Substitutions in a nanobody designed against a bis(5'-nucleosyl)-tetraphosphatase

The target is bis(5'-nucleosyl)-tetraphosphatase [asymmetrical] from Planctomycetia.

Target sequence: MAKHPIARSCGVLVLRDKLSQKKKTVAREFLLMRHKDRWDLPKGHVDLGETDHDCAMRELWEETGIERDDIAIDPTFRWETRYDVKWDGKPVEKTLVIFLGLLTREVKIKPTEHAGFEWFPWNPPHAVQKQTIDALLAAAEKHLAAQ

Starting nanobody, numbered sequentially along the chain: QVQLVESGGGLVQAGGSLRLSCAASGNIRSILEMGWYRQTPGSQRELVATIGLNYRGGAGNTNYVDSVKGRFTISGDNAKNTVYLQMSSLKPEDTAVYYCNLLKALLFTLRVADYWGQGTQVTVSS

Computed backbone of the complex, before any changes:
Amino acid sequence: MAKHPIARSCGVLVLRDKLSQKKKTVAREFLLMRHKDRWDLPKGHVDLGETDHDCAMRELWEETGIERDDIAIDPTFRWETRYDVKWDGKPVEKTLVIFLGLLTREVKIKPTEHAGFEWFPWNPPHAVQKQTIDALLAAAEKHLAAQ
Amino acid sequence: QVQLVESGGGLVQAGGSLRLSCAASGNIRSILEMGWYRQTPGSQRELVATIGLNYRGGAGNTNYVDSVKGRFTISGDNAKNTVYLQMSSLKPEDTAVYYCNLLKALLFTLRVADYWGQGTQVTVSS
């Protein structure tokens, strides 16, 4: 493989909307998966020949049980970041691509590789986890507000 | 772009039963809730029953106004995008125009769109 980019992961920031008490607006939440003592997104490595979108949807299904028919992906949102990880003691650059999805049906989350999950209230500005999550949430907030 | 087609109203004697149906069509992705409201002349529409629709679970959460609990049952058929109101032990005070209501999310906004049927008359004679 070329040295840069060496690894690519794709995932989804999953939103759900529930009817507010007055039924004129929705109360929005976002999904985070529990990984030991940190939060993570449903995501994983791109397989050979797989598009970023297909990777994100496959990993979403594998890690949560959410199917393509359960969720609408915003075609105008794509968040990308790069960070170093260690592989055989050497820094390796990893690219992470996150799409934005909104559940269109009620689903039961079925974690597979994570210890659990939680739905967080969408109430920006967010200070959940500085590494990755807060920047993603700020980008999604800006995107959603511009619509 | 959402159409609601109501049926099942009519004239019935007190103590009788009716089953109302409401079929939804059009742009019905992201339904949050469907329900039935009723209205008599000179009054505001009042809630009768609501049901949250689930993709895979069938029945959703239901809610009823106190005056119909134990007598009316709301149910849904997700395959047909249809909700039903089974009305039993009908009383003259149940006489009203019954309206189907559908609430859906406007995707990626924070707003809810609501849609109403044309209404179906239910008349309960003593």
């Amino acid at each position: 493989m070329a040295k840069h980019p060496i690894a690519r992961s794709c995932g989804v920031l999953v939103l759900r909307d529930k009817l507010s008490q007055k039924k004129k607006t929705v109360a929005r939440e976002f999904l985070l998966m529990r990984h030991k003592d940190r939060w993570d997104l449903p995501k994983g490595h791109v397989d050979l020949g797989e598009t970023d979108h297909d990777c994100a949807m496959r990993e979403l299904w594998e890690e949560t049980g959410i199917e393509r028919d359960d969720i609408a992906i915003d075609p105008t949102f794509r968040w990308e970041t790069r960070y170093d990880v260690k592989w055989d003691g050497k820094p390796v650059e990893k690219t992470l691509v996150i799409f934005l999805g909104l559940l269109t049906r009620e689903v039961k989350i079925k974690p597979t590789e994570h210890a659990g999950f939680e739905w967080f209230p969408w109430n920006p500005p967010h200070a959940v986890q500085k590494q990755t999550i807060d920047a993603l949430l700020a980008a999604a907030e800006k995107h959603l507000a511009a619509q | 772009q959402v159409q609601l087609v109501e049926s099942g109203g009519g004239l019935v004697q007190a103590g009788g039963s009716l089953r109302l149906s409401c079929a939804a069509s059009g742009n019905i992705r992201s339904i949050l809730e469907m329900g039935w409201y009723r209205q008599t002349p000179g009054s505001q529409r009042e809630l009768v029953a609501t049901i949250g629709l689930n993709y895979r679970g069938g029945a959703g959460n239901t809610n009823y106004v106190d005056s119909v609990k134990g007598r009316f049952t709301i149910s849904g058929d997700n395959a047909k995008n249809t909700v039903y109101l089974q009305m039993s032990s009908l009383k003259p005070e149940d006489t009203a125009v019954y309206y189907c209501n559908l609430l859906k999310a406007l995707l990626f906004t924070l707003r809810v769109a609501d849609y109403w049927g044309q209404g179906t008359q239910v008349t309960v004679s003593s």

All structures are computed, and every statement about binding rests on a prediction of the interface, not on a measurement.

(1) The first candidate carries A105V in CDR3, and predicted affinity falls sharply relative to the starting design. Binder Ala105 has no persistent contact with the target, yet with valine the complex cannot be modelled reliably. The contacts offer no explanation, though a β-branched side chain may crowd the loop or alter its shape.

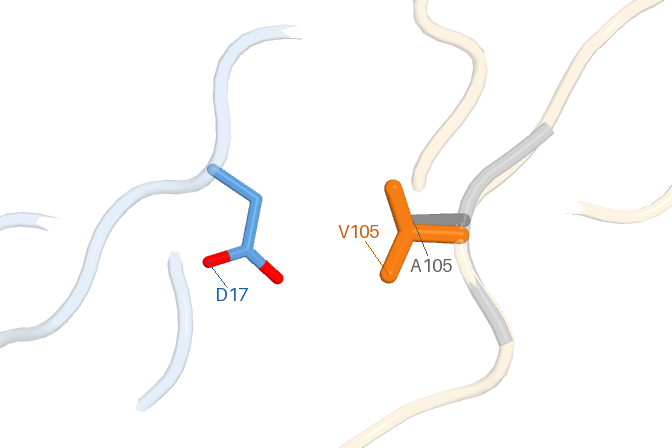
A105V near target Asp17, with the old side chain in gray, the new one in orange and target residues in blue. The close-ups each come from a single predicted structure, whose polar contacts are dashed; only those that persist from model to model count as bonds in the text.

(2) Combining F108Y and L110N in CDR3 is predicted to destabilize the complex severely. Binder Phe108 lies against a largely nonpolar patch formed by target Ala72, Ile73, Asp74, Leu100, Gly101, Leu102 and Leu144. Binder Leu110 pairs its backbone with target Val26 and packs against Val26 and Arg28. The candidate has no dependable binding mode, perhaps because both substitutions put polar groups where hydrocarbon made the contact.

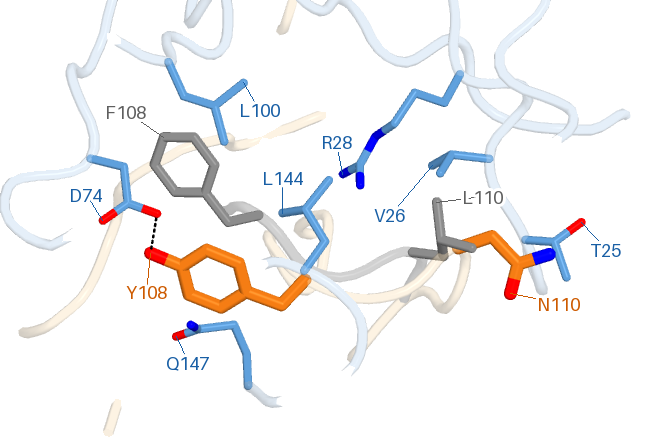
F108Y and L110N with target Thr25, Val26, Arg28, Asp74, Leu100, Leu144 and Gln147.

(3) With Y55L and R56Y in CDR2, the nanobody is a much poorer predicted binder. In the current lead, Tyr55 rests on target Arg105, and Arg56 forms salt bridges with target Glu67 and Asp70. Tyrosine cannot supply that positive charge, which may be why no convincing complex emerges, although Y55L could also contribute.

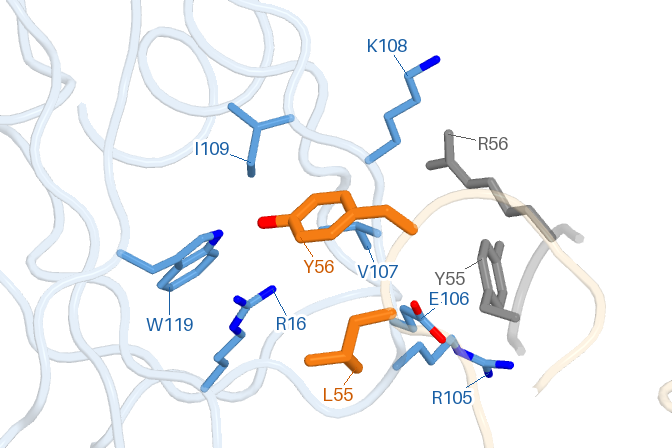
R56Y and Y55L, laid onto the earlier design's pose, with target Arg16, Arg105, Glu106, Val107, Lys108, Ile109 and Trp119.

(4) R29N, in CDR1, is expected to reduce affinity. Binder Arg29 hydrogen-bonds to the backbone of target Ile71 and lies along Ala72 and Thr104, whereas asparagine keeps no lasting contact. It can still donate hydrogen bonds, but is probably too short to reach this surface.

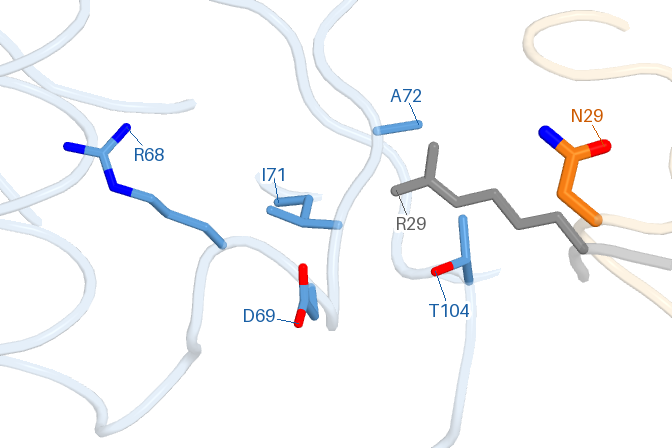
R29N with target Arg68, Asp69, Ile71, Ala72 and Thr104.

(5) Predicted affinity decreases steeply when S30G in CDR1 accompanies Y55E in CDR2. Binder Ser30 only grazes target Thr104, while Tyr55 contacts target Arg105. Glutamate might seem a natural partner for that arginine, but the candidate's placement is uncertain. Repulsion from nearby target acids such as Glu106, or a loop loosened by glycine, could be responsible.

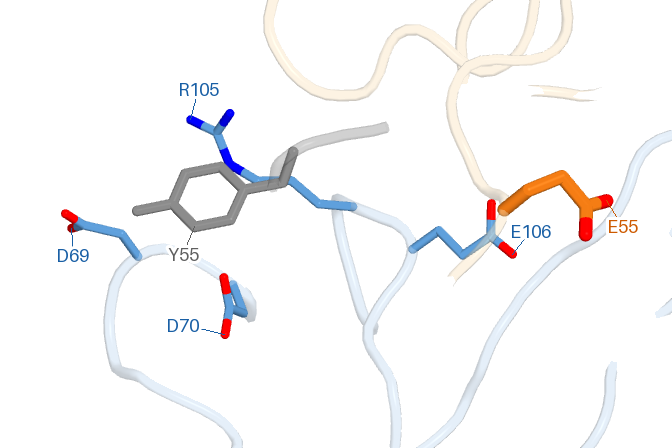
Y55E, laid onto the earlier design's pose, with target Asp69, Asp70, Arg105 and Glu106.

(6) T50M and Y55S, both in CDR2, give a far poorer predicted binder. Binder Thr50 makes only marginal contact with target Lys23, and methionine adds bulk there, while serine removes the ring that meets target Arg105. Without a trustworthy model of the complex, the two effects cannot be separated.

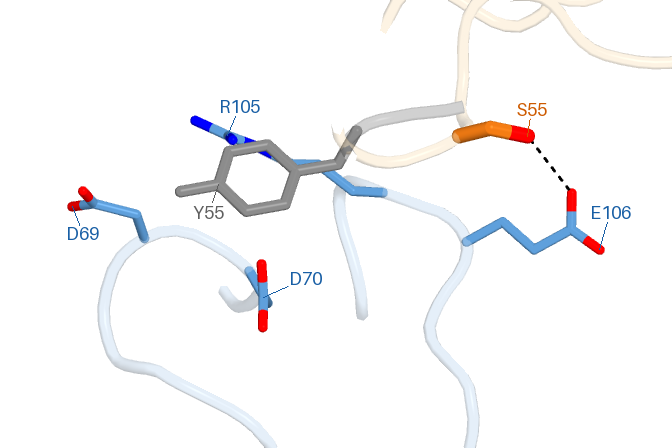
Y55S with target Asp69, Asp70, Arg105 and Glu106.

(7) The pair Y55F in CDR2 and R111K in CDR3 is expected to reduce affinity greatly. Phenylalanine retains the ring that sits against target Arg105, and lysine retains the charge of binder Arg111, which merely brushes target Lys24 and Thr25. The contacts do not explain why such conservative substitutions leave no well-defined complex.

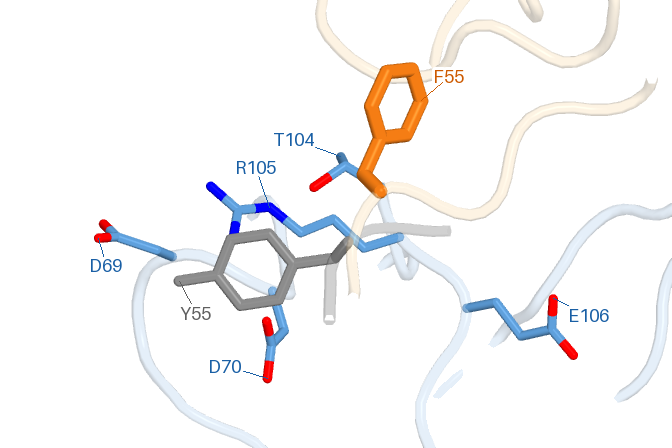
Y55F with target Asp69, Asp70, Thr104, Arg105 and Glu106.

(8) Y55L returns, now with L110V in CDR3, and predicted affinity again falls a long way. No reliable arrangement of the chains is found. Both positions stay hydrophobic, but the smaller side chains may cover less of the target, at Arg105 for binder residue 55 and at Val26 and Arg28 for residue 110.

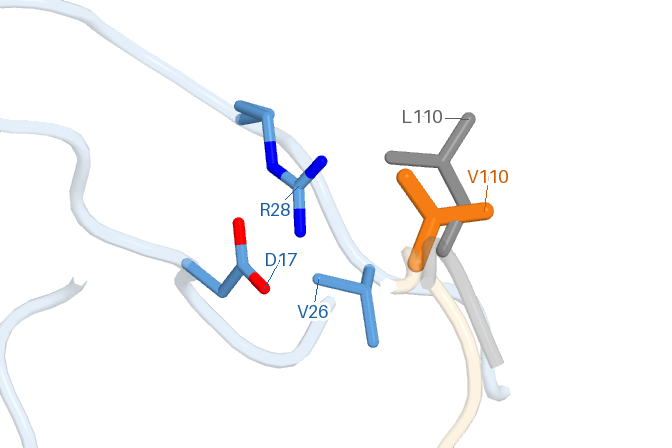
L110V with target Asp17, Val26 and Arg28.

(9) Together, T109L and R111Q in CDR3 are predicted to destabilize the complex markedly. Binder Thr109 hydrogen-bonds to target Arg28 through its backbone, which leucine could in principle also do, and Arg111 hardly meets the target. The contacts therefore do not account for the lack of a credible binding mode. Both residues flank binder Leu110 and may help shape the segment that runs along the target strand.

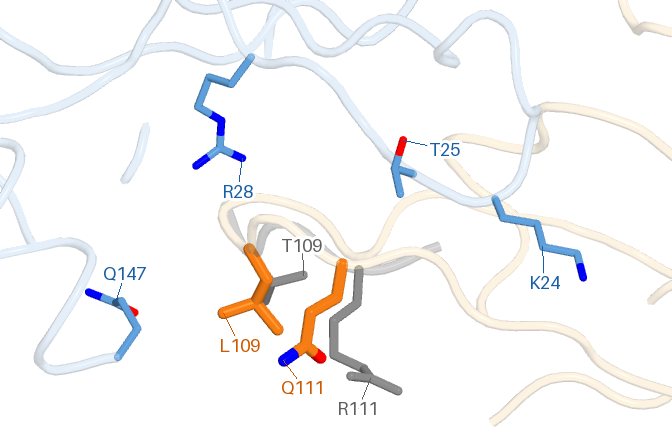
T109L and R111Q with target Lys24, Thr25, Arg28 and Gln147.

(10) For S30P in CDR1 with L110I in CDR3, predicted affinity decreases. Binder Pro30 packs on target Thr104, and Tyr55 gains contact with target Glu106. Binder Ile110 keeps its backbone pairing and packing with target Val26 but no longer reaches Arg28. Meanwhile, binder Arg29 loses target Ile71 and Ala72 and approaches the like-charged Arg105, and binder Leu103 leaves target Lys23. These losses appear to outweigh the gains, and the starting design remains the current lead.

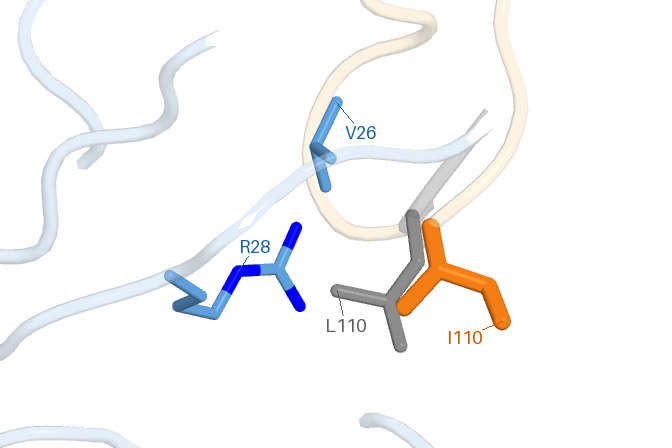
L110I with target Val26 and Arg28.

(11) E33I in CDR1 is paired with D114E in CDR3, and predicted affinity rises. Binder residue 33 gives up a salt bridge to target Lys23 but stays on Leu19, a natural partner for isoleucine, and adds Gln21. Binder Asp114 had no regular contact, whereas the longer glutamate packs against target Lys24 and forms a salt bridge with it. Either substitution may drive the gain.

Elsewhere, binder Arg29 hydrogen-bonds to the backbone of target Asp69, Ile31 meets target Arg105, and framework Tyr37 hydrogen-bonds to target Gln21. Binder Arg29 and Leu103 lose their packing on target Ala72 and Lys23, respectively, and Leu110 loses its backbone pairing with target Val26. This candidate becomes the current lead.

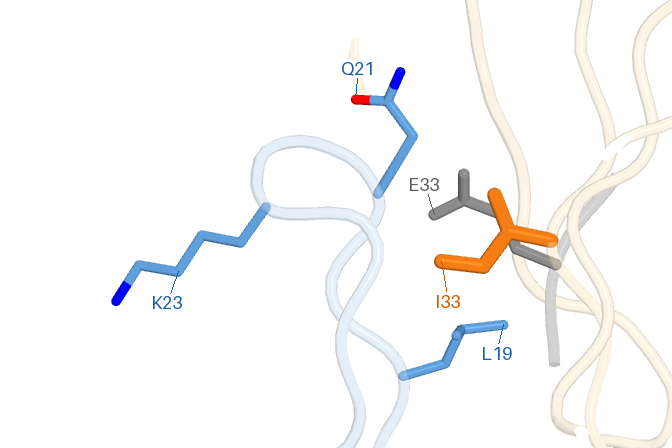
E33I with target Leu19, Gln21 and Lys23.

(12) Adding N54R in CDR2 and A105I in CDR3 makes the current lead a much poorer predicted binder. Both larger side chains make firmer contact than their predecessors, binder Arg54 with target Arg105 and Glu106, and binder Ile105 with target Asp17, Leu19 and Val26. However, binder Arg29 loses its hold on target Asp69 and Thr104, and Ile31 separates from target Arg105. The added bulk may displace CDR1, so that new packing costs established contacts.

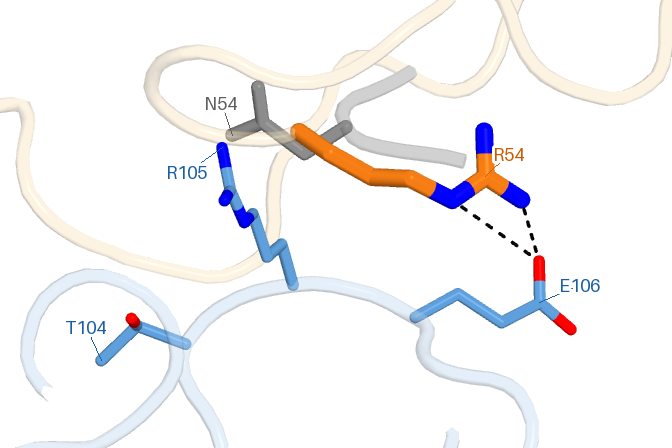
N54R with target Thr104, Arg105 and Glu106.

(13) A105V, applied alone to the current lead, is again expected to reduce affinity drastically. Binder Ala105 here lies just within reach of target Leu19 and Val26, but valine yields no dependable complex. All the β-branched replacements at this position fare badly, suggesting that the space or the loop conformation calls for a small residue.

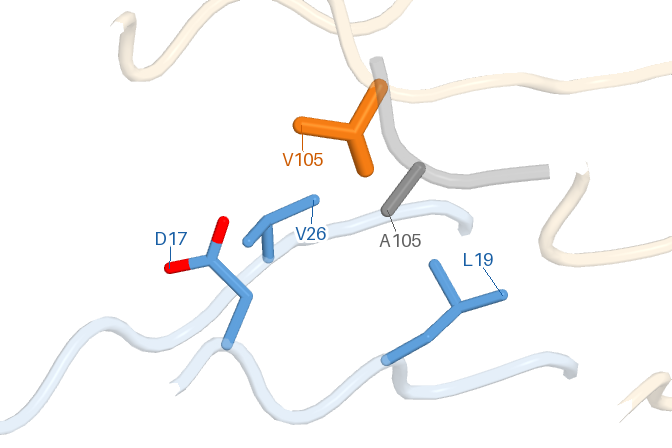
A105V with target Asp17, Leu19 and Val26.

(14) With G57D in CDR2, predicted affinity increases. Binder Gly57 has no sustained contact, while aspartate packs against target Lys108 and hydrogen-bonds to its backbone. A carboxylate plausibly suits this loop, which also carries target Lys110. Nearby, binder Asn54 settles on target Arg105, and Arg56 adds packing on target Asp70 and a hydrogen bond to the backbone of Gly65. The gain belongs to this single substitution, which is carried forward.

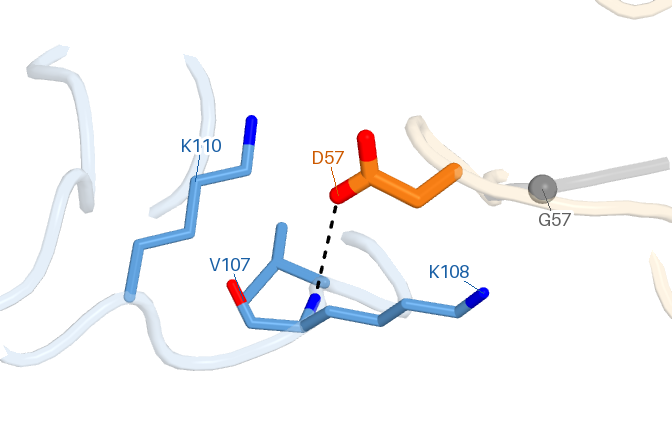
G57D with target Val107, Lys108 and Lys110.

(15) Y55I in CDR2 with F108W in CDR3 is predicted to stabilize the complex. Binder Ile55 keeps the contact that tyrosine makes with target Glu106 in the current lead, so a ring is not required in this background. Binder Trp108 covers the same target residues as phenylalanine (Ala72, Asp74, Leu100, Gly101, Leu102 and Leu144), and its backbone gains a hydrogen bond to target Arg28. Binder Ile31 loses contact with target Thr104. The larger indole may fill the patch better, but neither substitution is tested alone. Both are retained.

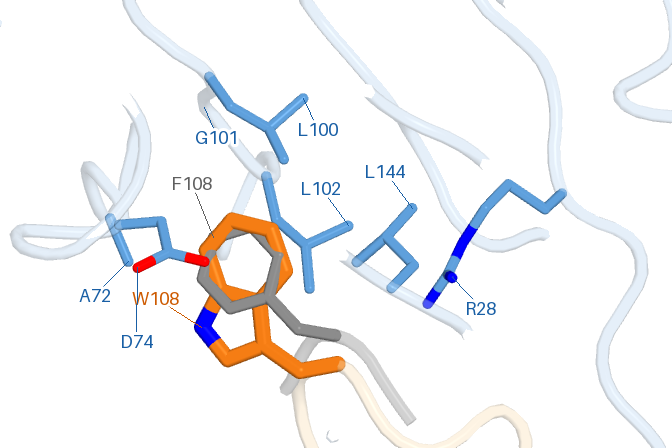
F108W with target Arg28, Ala72, Asp74, Leu100, Gly101, Leu102 and Leu144.

This candidate is the best overall. It carries E33I, Y55I, G57D, F108W and D114E, has a confidently modelled interface, and is a far better predicted binder than the starting design.

Final sequence: QVQLVESGGGLVQAGGSLRLSCAASGNIRSILIMGWYRQTPGSQRELVATIGLNIRDGAGNTNYVDSVKGRFTISGDNAKNTVYLQMSSLKPEDTAVYYCNLLKALLWTLRVAEYWGQGTQVTVSS

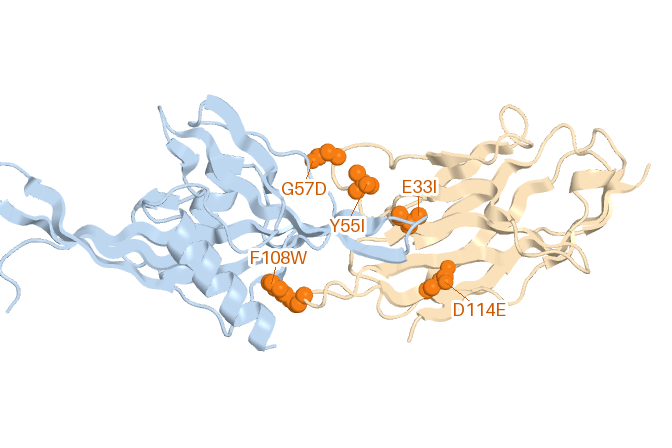
The whole final complex, with the target in pale blue, the binder in pale orange and side chains that differ from the start as orange spheres.

The predictions favor a binder that combines nonpolar packing with well-placed charges. In CDR3, they favor a large aromatic, here Trp108, on the target patch around Ala72, Leu100, Leu102 and Leu144. Binder Leu107, Leu110 and Val112 extend this packing to target Thr104, Val26, Arg28 and Leu19, while binder Ile31, Ile33 and Leu103 also gather around Leu19. An acid as long as binder Glu114 reaches target Lys24.

In CDR2, the favored arrangement places binder Arg56 against target Glu67 and Asp70, and Asp57 beside target Lys108 and Lys110, forming a salt bridge with the latter in the final model. Binder Asn54 and Arg56 pair their backbones with target Glu106, on which Ile55 packs. In CDR1, a long hydrogen-bond donor, Arg29, reaches target Thr104 and the backbone of Asp69.

The predictions argue most directly against shortening binder Arg29 to asparagine or enlarging Ala105 to valine. Evidence from paired substitutions is less certain, but suggests keeping Leu110, preserving the charge at 56 and avoiding added polarity at 108 or bulk at 54.